Interviewer: An aspartate sits on a loop at this site, with a lysine and aromatic rings nearby. The target is a bacterial Activator of Hsp90 ATPase homologue 1/2-like C-terminal domain-containing protein.

Its sequence, possibly a single domain, is: MTTFSTKRAIPASPSSVFAAFQNPDRLARWWGPHGFTNTFETFEFQPGGKWVFSMHGPDGKTYPNESMFVSIVPNSEIVIRHVCQPHFQLTITLQEHPAGTLLAWEQAFDDDSVANAIRHIVETANEQNLDRLCAEVQSDALSAS

The starting design, a 63-residue minibinder with three helices, is: MSEEEIREKIEEVAEEALESARENFGDDIADDLEEKIEEKAEEKADNPEEFLDLLQPVYKIVI

In silico complex, binder last:
Amino acid sequence: MTTFSTKRAIPASPSSVFAAFQNPDRLARWWGPHGFTNTFETFEFQPGGKWVFSMHGPDGKTYPNESMFVSIVPNSEIVIRHVCQPHFQLTITLQEHPAGTLLAWEQAFDDDSVANAIRHIVETANEQNLDRLCAEVQSDALSAS
Amino acid sequence: MSEEEIREKIEEVAEEALESARENFGDDIADDLEEKIEEKAEEKADNPEEFLDLLQPVYKIVI
């Protein structure tokens, strides 16, 4: 099992960051690498809930995704199981931090050979996804509430 | 599938994966993926069906 880990300090509270996952319109805006868009079919944001959607890449291709929320601890932790290929589990933790939130992103792949082949794609994609989360949280703070 | 058909499919999947990686993530990422694919092709030279099975998830990864 190969795990890719990263952390991000986000200048917003854990509840503000968590809300960006919980709201399907927001999640669809920021999920994925740069240039990707999303179409959600099913979004059951609760433990055991399904998350079925398609990602649309700059290459003009559509990437079906089927995931499950393994566990959700409000404002604190989201565990996602990627049940389509490639198989992985993603654990996102949110800790209160003087600068706002320290987000930890831990992505554990079931197949080491697959993970090793795609390491640089995945590491790049994860940082881009976190860039988009930060932008989403900051933009929403200015526009909403 | 015959061995020839498997090897033709490997070339198709690998070429498509590299094209997508280049368009989605740029040249440096695509060049690295190409290196990894070539390393695995050498490792799996005697078992092309197993190599094709490895490539299918690689082709689909975006996050």

What kind of evidence do we have?

Designer: The complexes are computed models, and every binding outcome is predicted from them, not measured.

Interviewer: What does tyrosine in place of the binder's Asn24 do to binding?

Designer: It sharply weakens predicted binding. From helix 1, the asparagine rests against target Phe36 and hydrogen-bonds to Tyr63 and Asp59, including the aspartate's backbone. Tyrosine adds packing but loses that backbone bond, while binder Glu16 and Ser20 also give up contacts. The larger ring may unsettle its neighbors in this design. Asn24 stays.

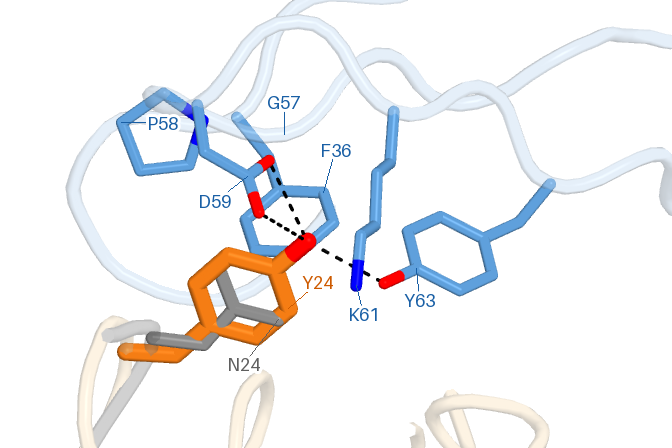
Tyrosine (orange) in place of Asn24 (gray), with target residues including Phe36, Asp59 and Tyr63 in blue. Dashes in these pictures mark polar contacts in a single prediction; the description keeps to bonds found in a majority of the models.

Interviewer: Tell me whether aspartate in place of binder Ser20 leaves binding better or worse.

Designer: Far worse, by prediction. This helix 1 serine hydrogen-bonds to target Asp59 and Lys61. Aspartate forms a salt bridge with the lysine but brings its negative charge close to Asp59, and the repulsion probably outweighs the gain.

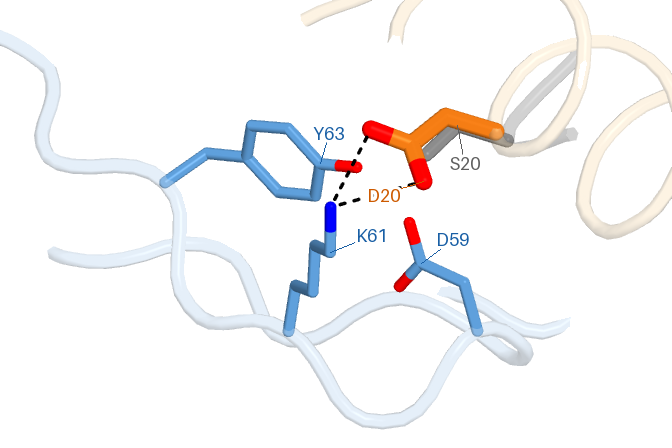
Aspartate in place of Ser20, beside target Asp59, Lys61 and Tyr63.

Interviewer: Say whether asparagine in place of the binder's Ile63 raises binding.

Designer: It doesn't; it lowers predicted binding. Isoleucine, at the tip of the binder's tail, lies against target Trp31, Gly32, Pro33 and Asn129. Asparagine leaves that patch for target Tyr63, suggesting that it takes a nonpolar side chain to seat the tail.

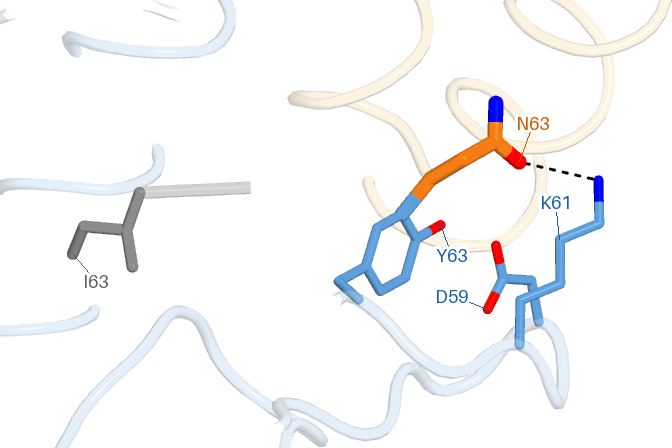
Asparagine in place of Ile63, with the old binder overlaid on the new pose near target Asp59, Lys61 and Tyr63.

Interviewer: True or false: methionine in place of Asn24 would cost the binder some binding.

Designer: True, and the predicted loss is large. Methionine touches target Phe36 and Pro58 but makes none of the hydrogen bonds to Asp59 and Tyr63. Packing alone seems a poor substitute, and the starting design remains the current lead.

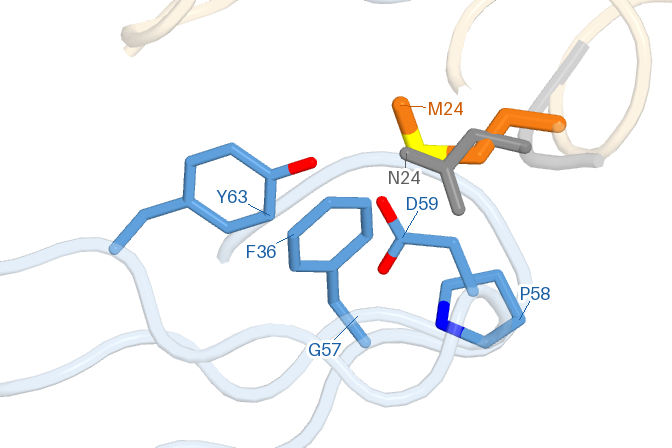
Methionine in place of Asn24, among target Phe36, Pro58, Asp59 and Tyr63.

Interviewer: Is phenylalanine in place of binder Leu54 tolerated without loss of affinity?

Designer: Yes, and predicted affinity even improves. Leucine, on helix 3, meets Ser113 and Val114 on a target helix. Phenylalanine keeps both and reaches Ala117, a turn further along, so the broader ring plausibly buries more surface. Binder Ser20 also gains a hydrogen bond to target Tyr63. This becomes the current lead.

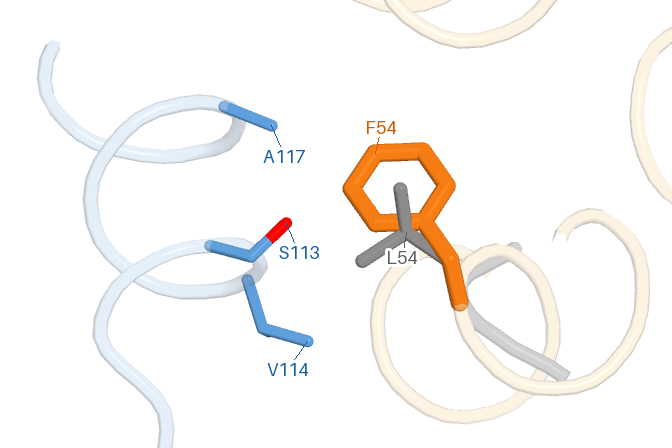
Phenylalanine in place of Leu54, by target Ser113, Val114 and Ala117.

Interviewer: Judge tyrosine in place of Asn24 on this new lead: does binding drop?

Designer: No, it holds steady in the prediction. Tyrosine again loses the backbone bond to target Asp59, keeps hydrogen bonds to Asp59 and Tyr63, and now also touches Gly57. The contacts don't clearly explain why the same replacement is so costly in the starting design. With nothing gained, Asn24 stays.

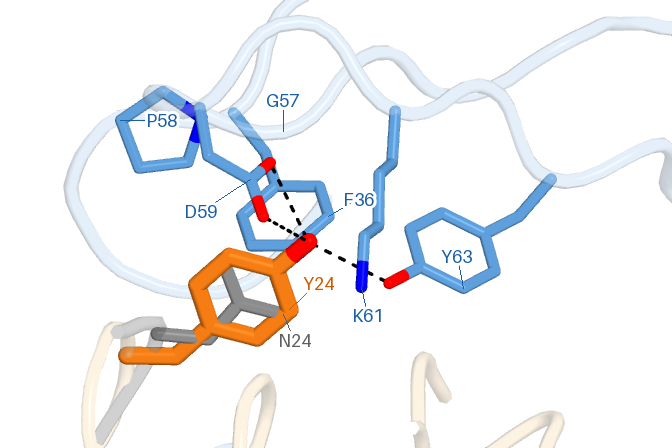
Tyrosine in place of Asn24, alongside target Phe36, Gly57, Pro58, Asp59 and Tyr63.

Interviewer: What does histidine in place of the binder's Tyr59 do?

Designer: It strengthens predicted binding. Either ring on helix 3 only grazes target Lys61 and Tyr63, so direct contacts don't account for it. Elsewhere, binder Ile29 picks up target Thr124 and binder Val62 picks up target Pro33, so the smaller ring may let the binder settle differently. His59 joins Phe54 in the current lead.

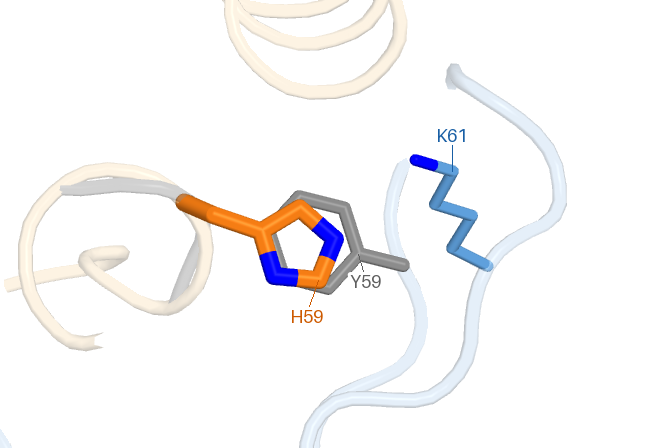
Histidine in place of Tyr59, near target Lys61.

Interviewer: With both in place, is aspartate in place of binder Ser20 better or worse?

Designer: Worse, the models say. Serine now hydrogen-bonds to target Asp59, Lys61 and Tyr63. Aspartate trades those bonds for a salt bridge to Lys61 and a like charge beside Asp59, and binder Asn24 loses its bond to the target backbone. Repulsion is again a likely cause.

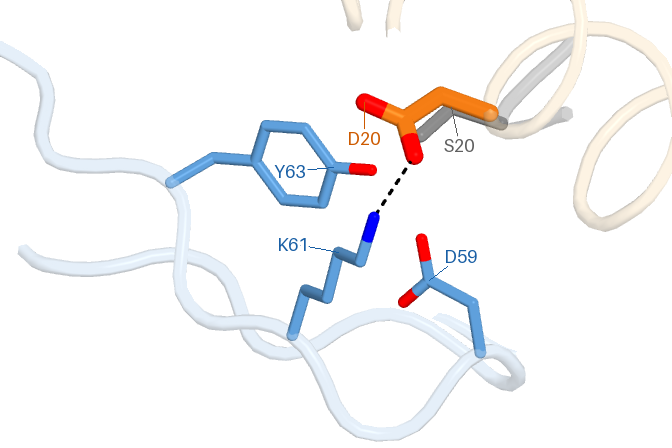
Aspartate in place of Ser20, facing target Asp59, Lys61 and Tyr63.

Interviewer: Say whether threonine in place of that same Ser20 raises binding.

Designer: It doesn't; computed binding falls. Threonine has a hydroxyl too, yet it merely leans on target Tyr63 and makes none of serine's hydrogen bonds. Binder Asn24 loses its backbone bond as well, and a new salt bridge from binder Glu19 to target Lys61 doesn't make up the difference. The extra methyl may keep the hydroxyl from lining up.

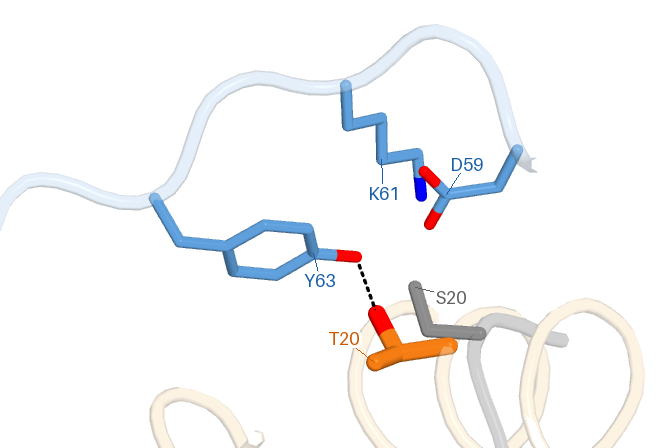
Threonine in place of Ser20, with target Asp59, Lys61 and Tyr63.

Interviewer: True or false: tyrosine in place of Phe25 would cost the binder some binding.

Designer: False; predicted binding is retained. Both rings reach from helix 1 to target Pro33, Ile121 and Ala125. Tyrosine adds Thr124, while binder Ile61 loses touch with target Ile121. The shared aromatic ring seems to do the work, and Phe25 stays.

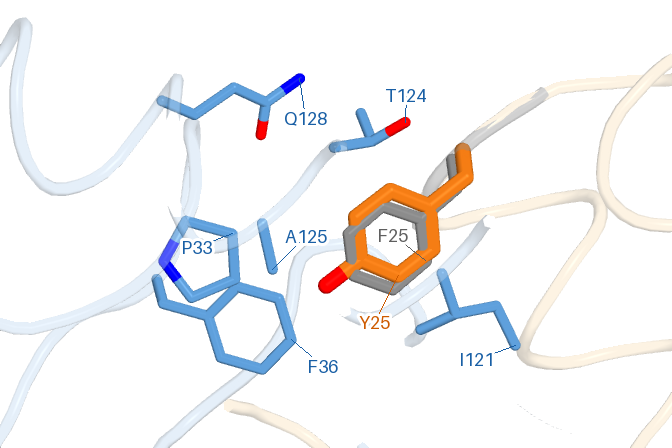
Tyrosine in place of Phe25, amid target Pro33, Ile121, Thr124 and Ala125.

Interviewer: Is valine in place of binder Glu23 tolerated?

Designer: Yes, with expected affinity about unchanged. The helix 1 glutamate lies against target Asp59, and valine touches both Asp59 and Pro58. Removing an acid here might look attractive, but neither that nor the added contact brings a gain, so it isn't kept.

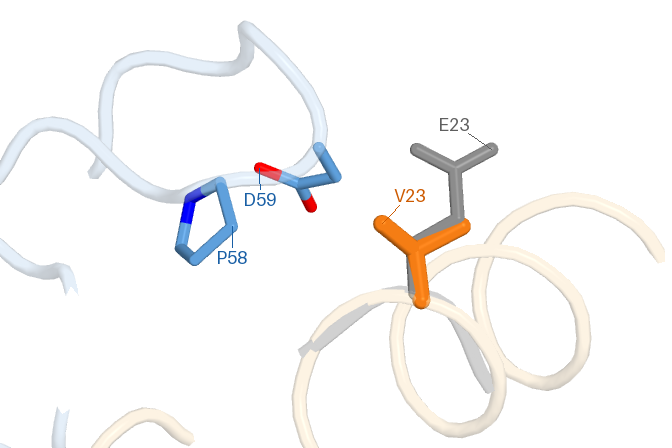
Valine in place of Glu23, next to target Pro58 and Asp59.

Interviewer: Judge glutamine in place of the binder's Ile63: does binding drop?

Designer: Yes, predicted binding drops. In the current lead, isoleucine contacts target Gly32, Ala125 and Asn129. Glutamine moves to target Tyr63, as asparagine does, and binder Ile61 comes away from target Phe109 and Ile121. A polar tip appears to loosen the tail's hydrophobic packing.

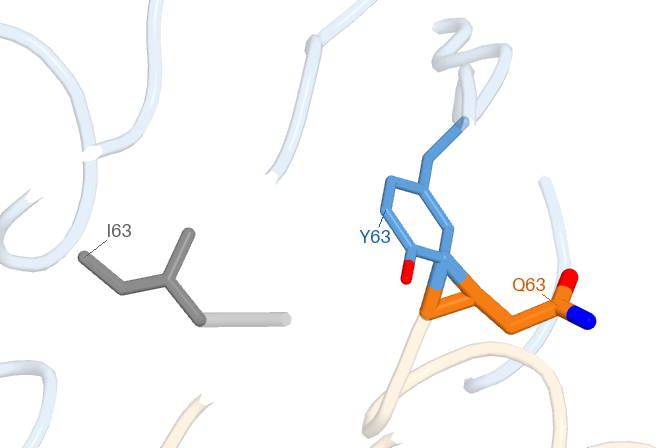
Glutamine in place of Ile63, with the old binder overlaid on the new pose near target Tyr63.

Interviewer: What does glutamate in place of binder Lys40 do to binding?

Designer: Nothing notable in the prediction. The helix 2 lysine hydrogen-bonds to target Ser113, which glutamate hardly reaches. That bond seems dispensable, perhaps because water can satisfy the serine equally well. The current lead keeps Lys40.

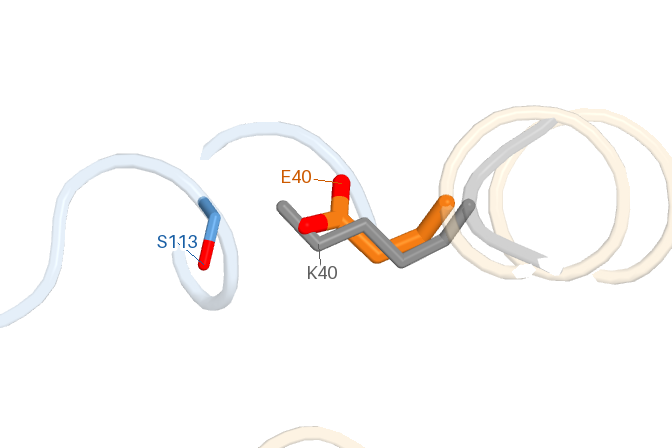
Glutamate in place of Lys40, near target Ser113.

Interviewer: Tell me whether histidine in place of the binder's Lys36 is better or worse.

Designer: Neither; modelled binding looks about equal. Lysine, also on helix 2, rests on target Ala117. Histidine keeps that contact and adds Asn116, and binder Leu33 now meets Ala117 too. More contacts need not mean a better design, and this replacement isn't carried forward.

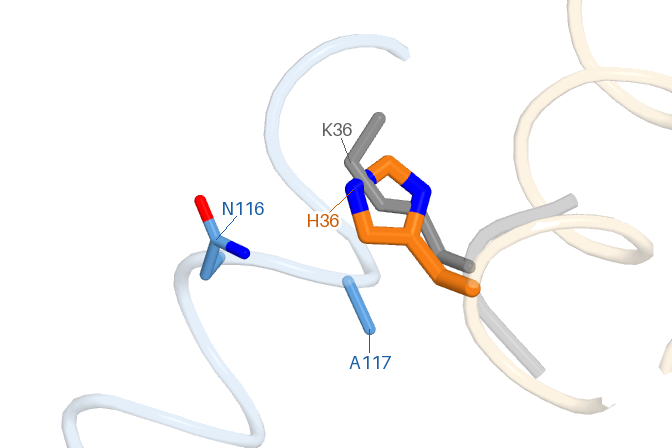
Histidine in place of Lys36, beside target Asn116 and Ala117.

Interviewer: Does alanine in place of binder Pro57 raise binding?

Designer: No, it lowers predicted binding. This helix 3 proline fits against target Gln85, Pro86 and Val114, whereas alanine retains only Val114. No other contacts change in this round, which points to the ring's fit against the target loop, though its rigidity may also matter.

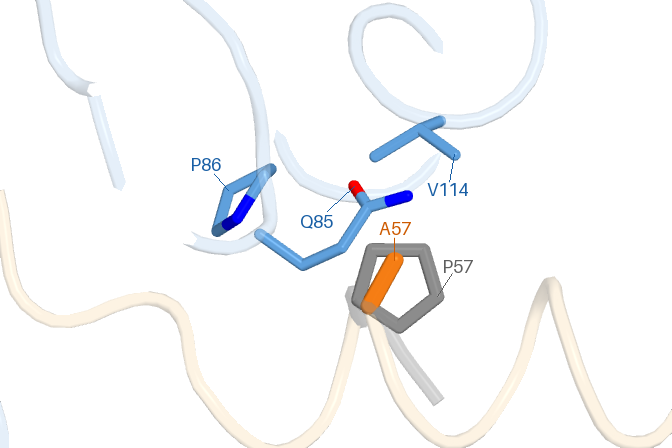
Alanine in place of Pro57, with target Gln85, Pro86 and Val114.

Interviewer: True or false: glutamine in place of Phe54 would cost the binder some binding.

Designer: True, a loss is predicted. Glutamine hydrogen-bonds to target Ser113 but gives up the ring's packing across Ser113, Val114 and Ala117. A polar bond apparently cannot replace covering this largely nonpolar patch.

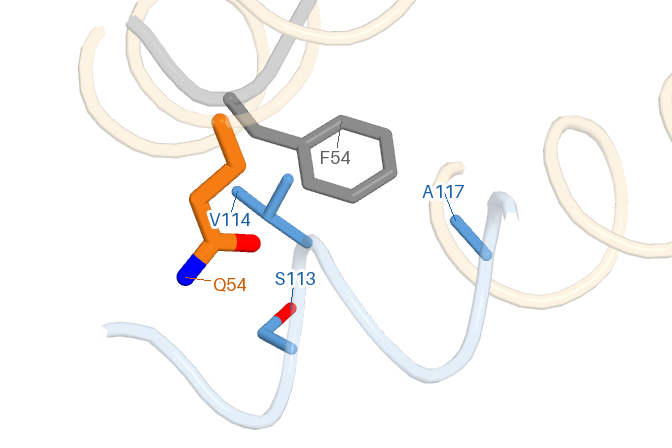
Glutamine in place of Phe54, by target Ser113, Val114 and Ala117.

Interviewer: Is valine in place of binder Phe54 tolerated without loss of affinity?

Designer: No, predicted affinity falls. Valine is hydrophobic and still meets target Ser113 and Val114, but like the original leucine it stops short of Ala117. Binder Ser20, Ile29 and Val62 also lose contacts. Reach seems to matter as well as nonpolar character.

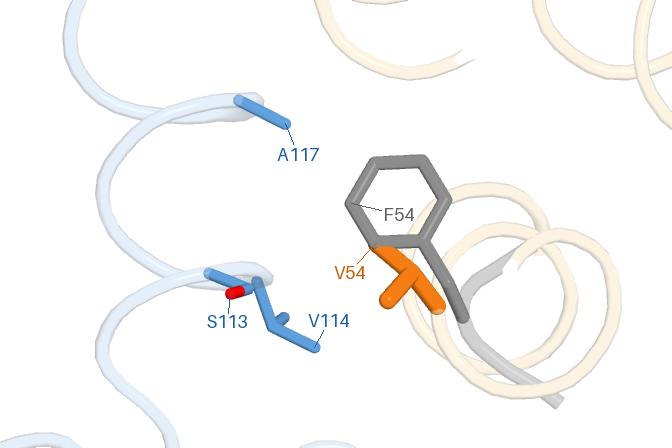
Valine in place of Phe54, opposite target Ser113, Val114 and Ala117.

Interviewer: Judge serine in place of binder Phe54: does binding drop?

Designer: Yes, steeply, according to the models. Where phenylalanine spans the patch, serine makes no lasting contact, and binder Ile29, Ile61 and Val62 lose some packing too. Being both small and polar may explain why it fares worse than valine or glutamine. Phe54 stays.

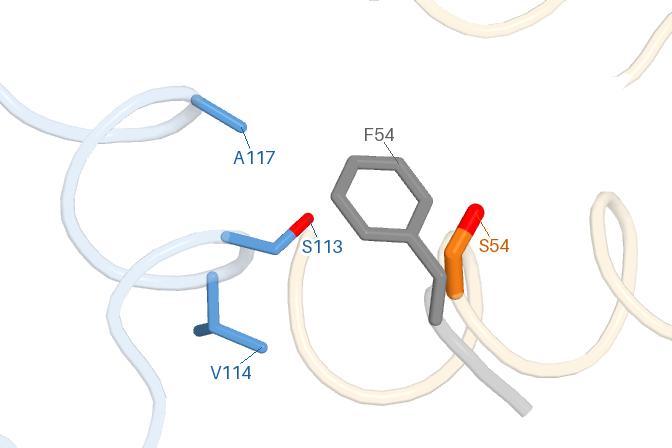
Serine in place of Phe54, with target Ser113, Val114 and Ala117.

Interviewer: What does lysine in place of binder Glu16 do to binding?

Designer: Little; predicted binding holds steady. This helix 1 glutamate forms a salt bridge with target Lys61 in the starting design but only brushes it in the current lead. Lysine finds no stable partner, and there is probably little left to lose. Glu16 stays.

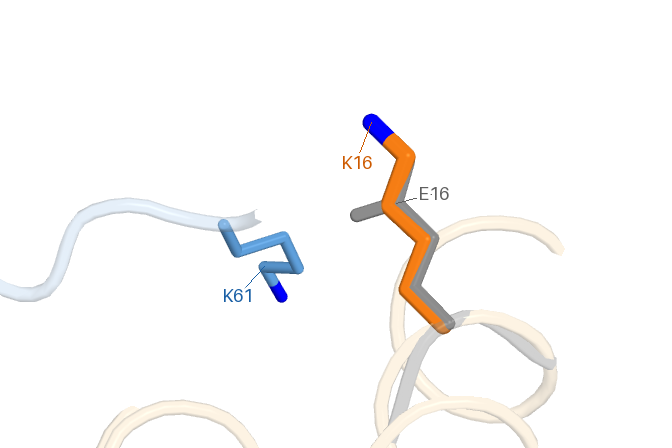
Lysine in place of Glu16, with target Lys61.

Interviewer: Which design comes out best overall?

Designer: The one with phenylalanine in place of Leu54 and histidine in place of Tyr59. It is predicted to bind far better than the start, and its interface is modelled with confidence.

Its sequence is: MSEEEIREKIEEVAEEALESARENFGDDIADDLEEKIEEKAEEKADNPEEFLDFLQPVHKIVI

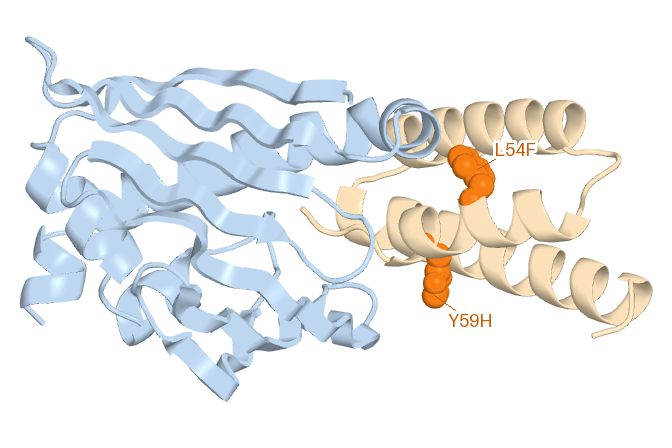
The whole final complex, with the target pale blue, the binder pale orange, and the side chains of binder Phe54 and His59 as orange spheres.

Interviewer: So what does this target want from a binder?

Designer: Around target Asp59, Lys61 and Tyr63, the predictions favor small, neutral hydrogen-bonding side chains, namely binder Ser20 and Asn24. They disfavor aspartate or threonine at 20 and methionine at 24, where tyrosine is at best neutral.

Elsewhere they favor nonpolar packing from the binder: a large aromatic at 54 that reaches target Ala117, proline at 57 against target Gln85 and Pro86, and isoleucine at the tail's tip. Avoid shrinking 54 or 57, or putting polar amides at 54 or 63. Either phenylalanine or tyrosine serves at 25. Binder Ile61 and Val62 also pack broadly in the final model, though no round tests them.

Histidine is favored over tyrosine at binder position 59, possibly for indirect reasons. Positions 16, 23, 36 and 40 each accept the one replacement tried, so the predictions leave room there, provided the hydrogen bonds and hydrophobic anchors stay in place.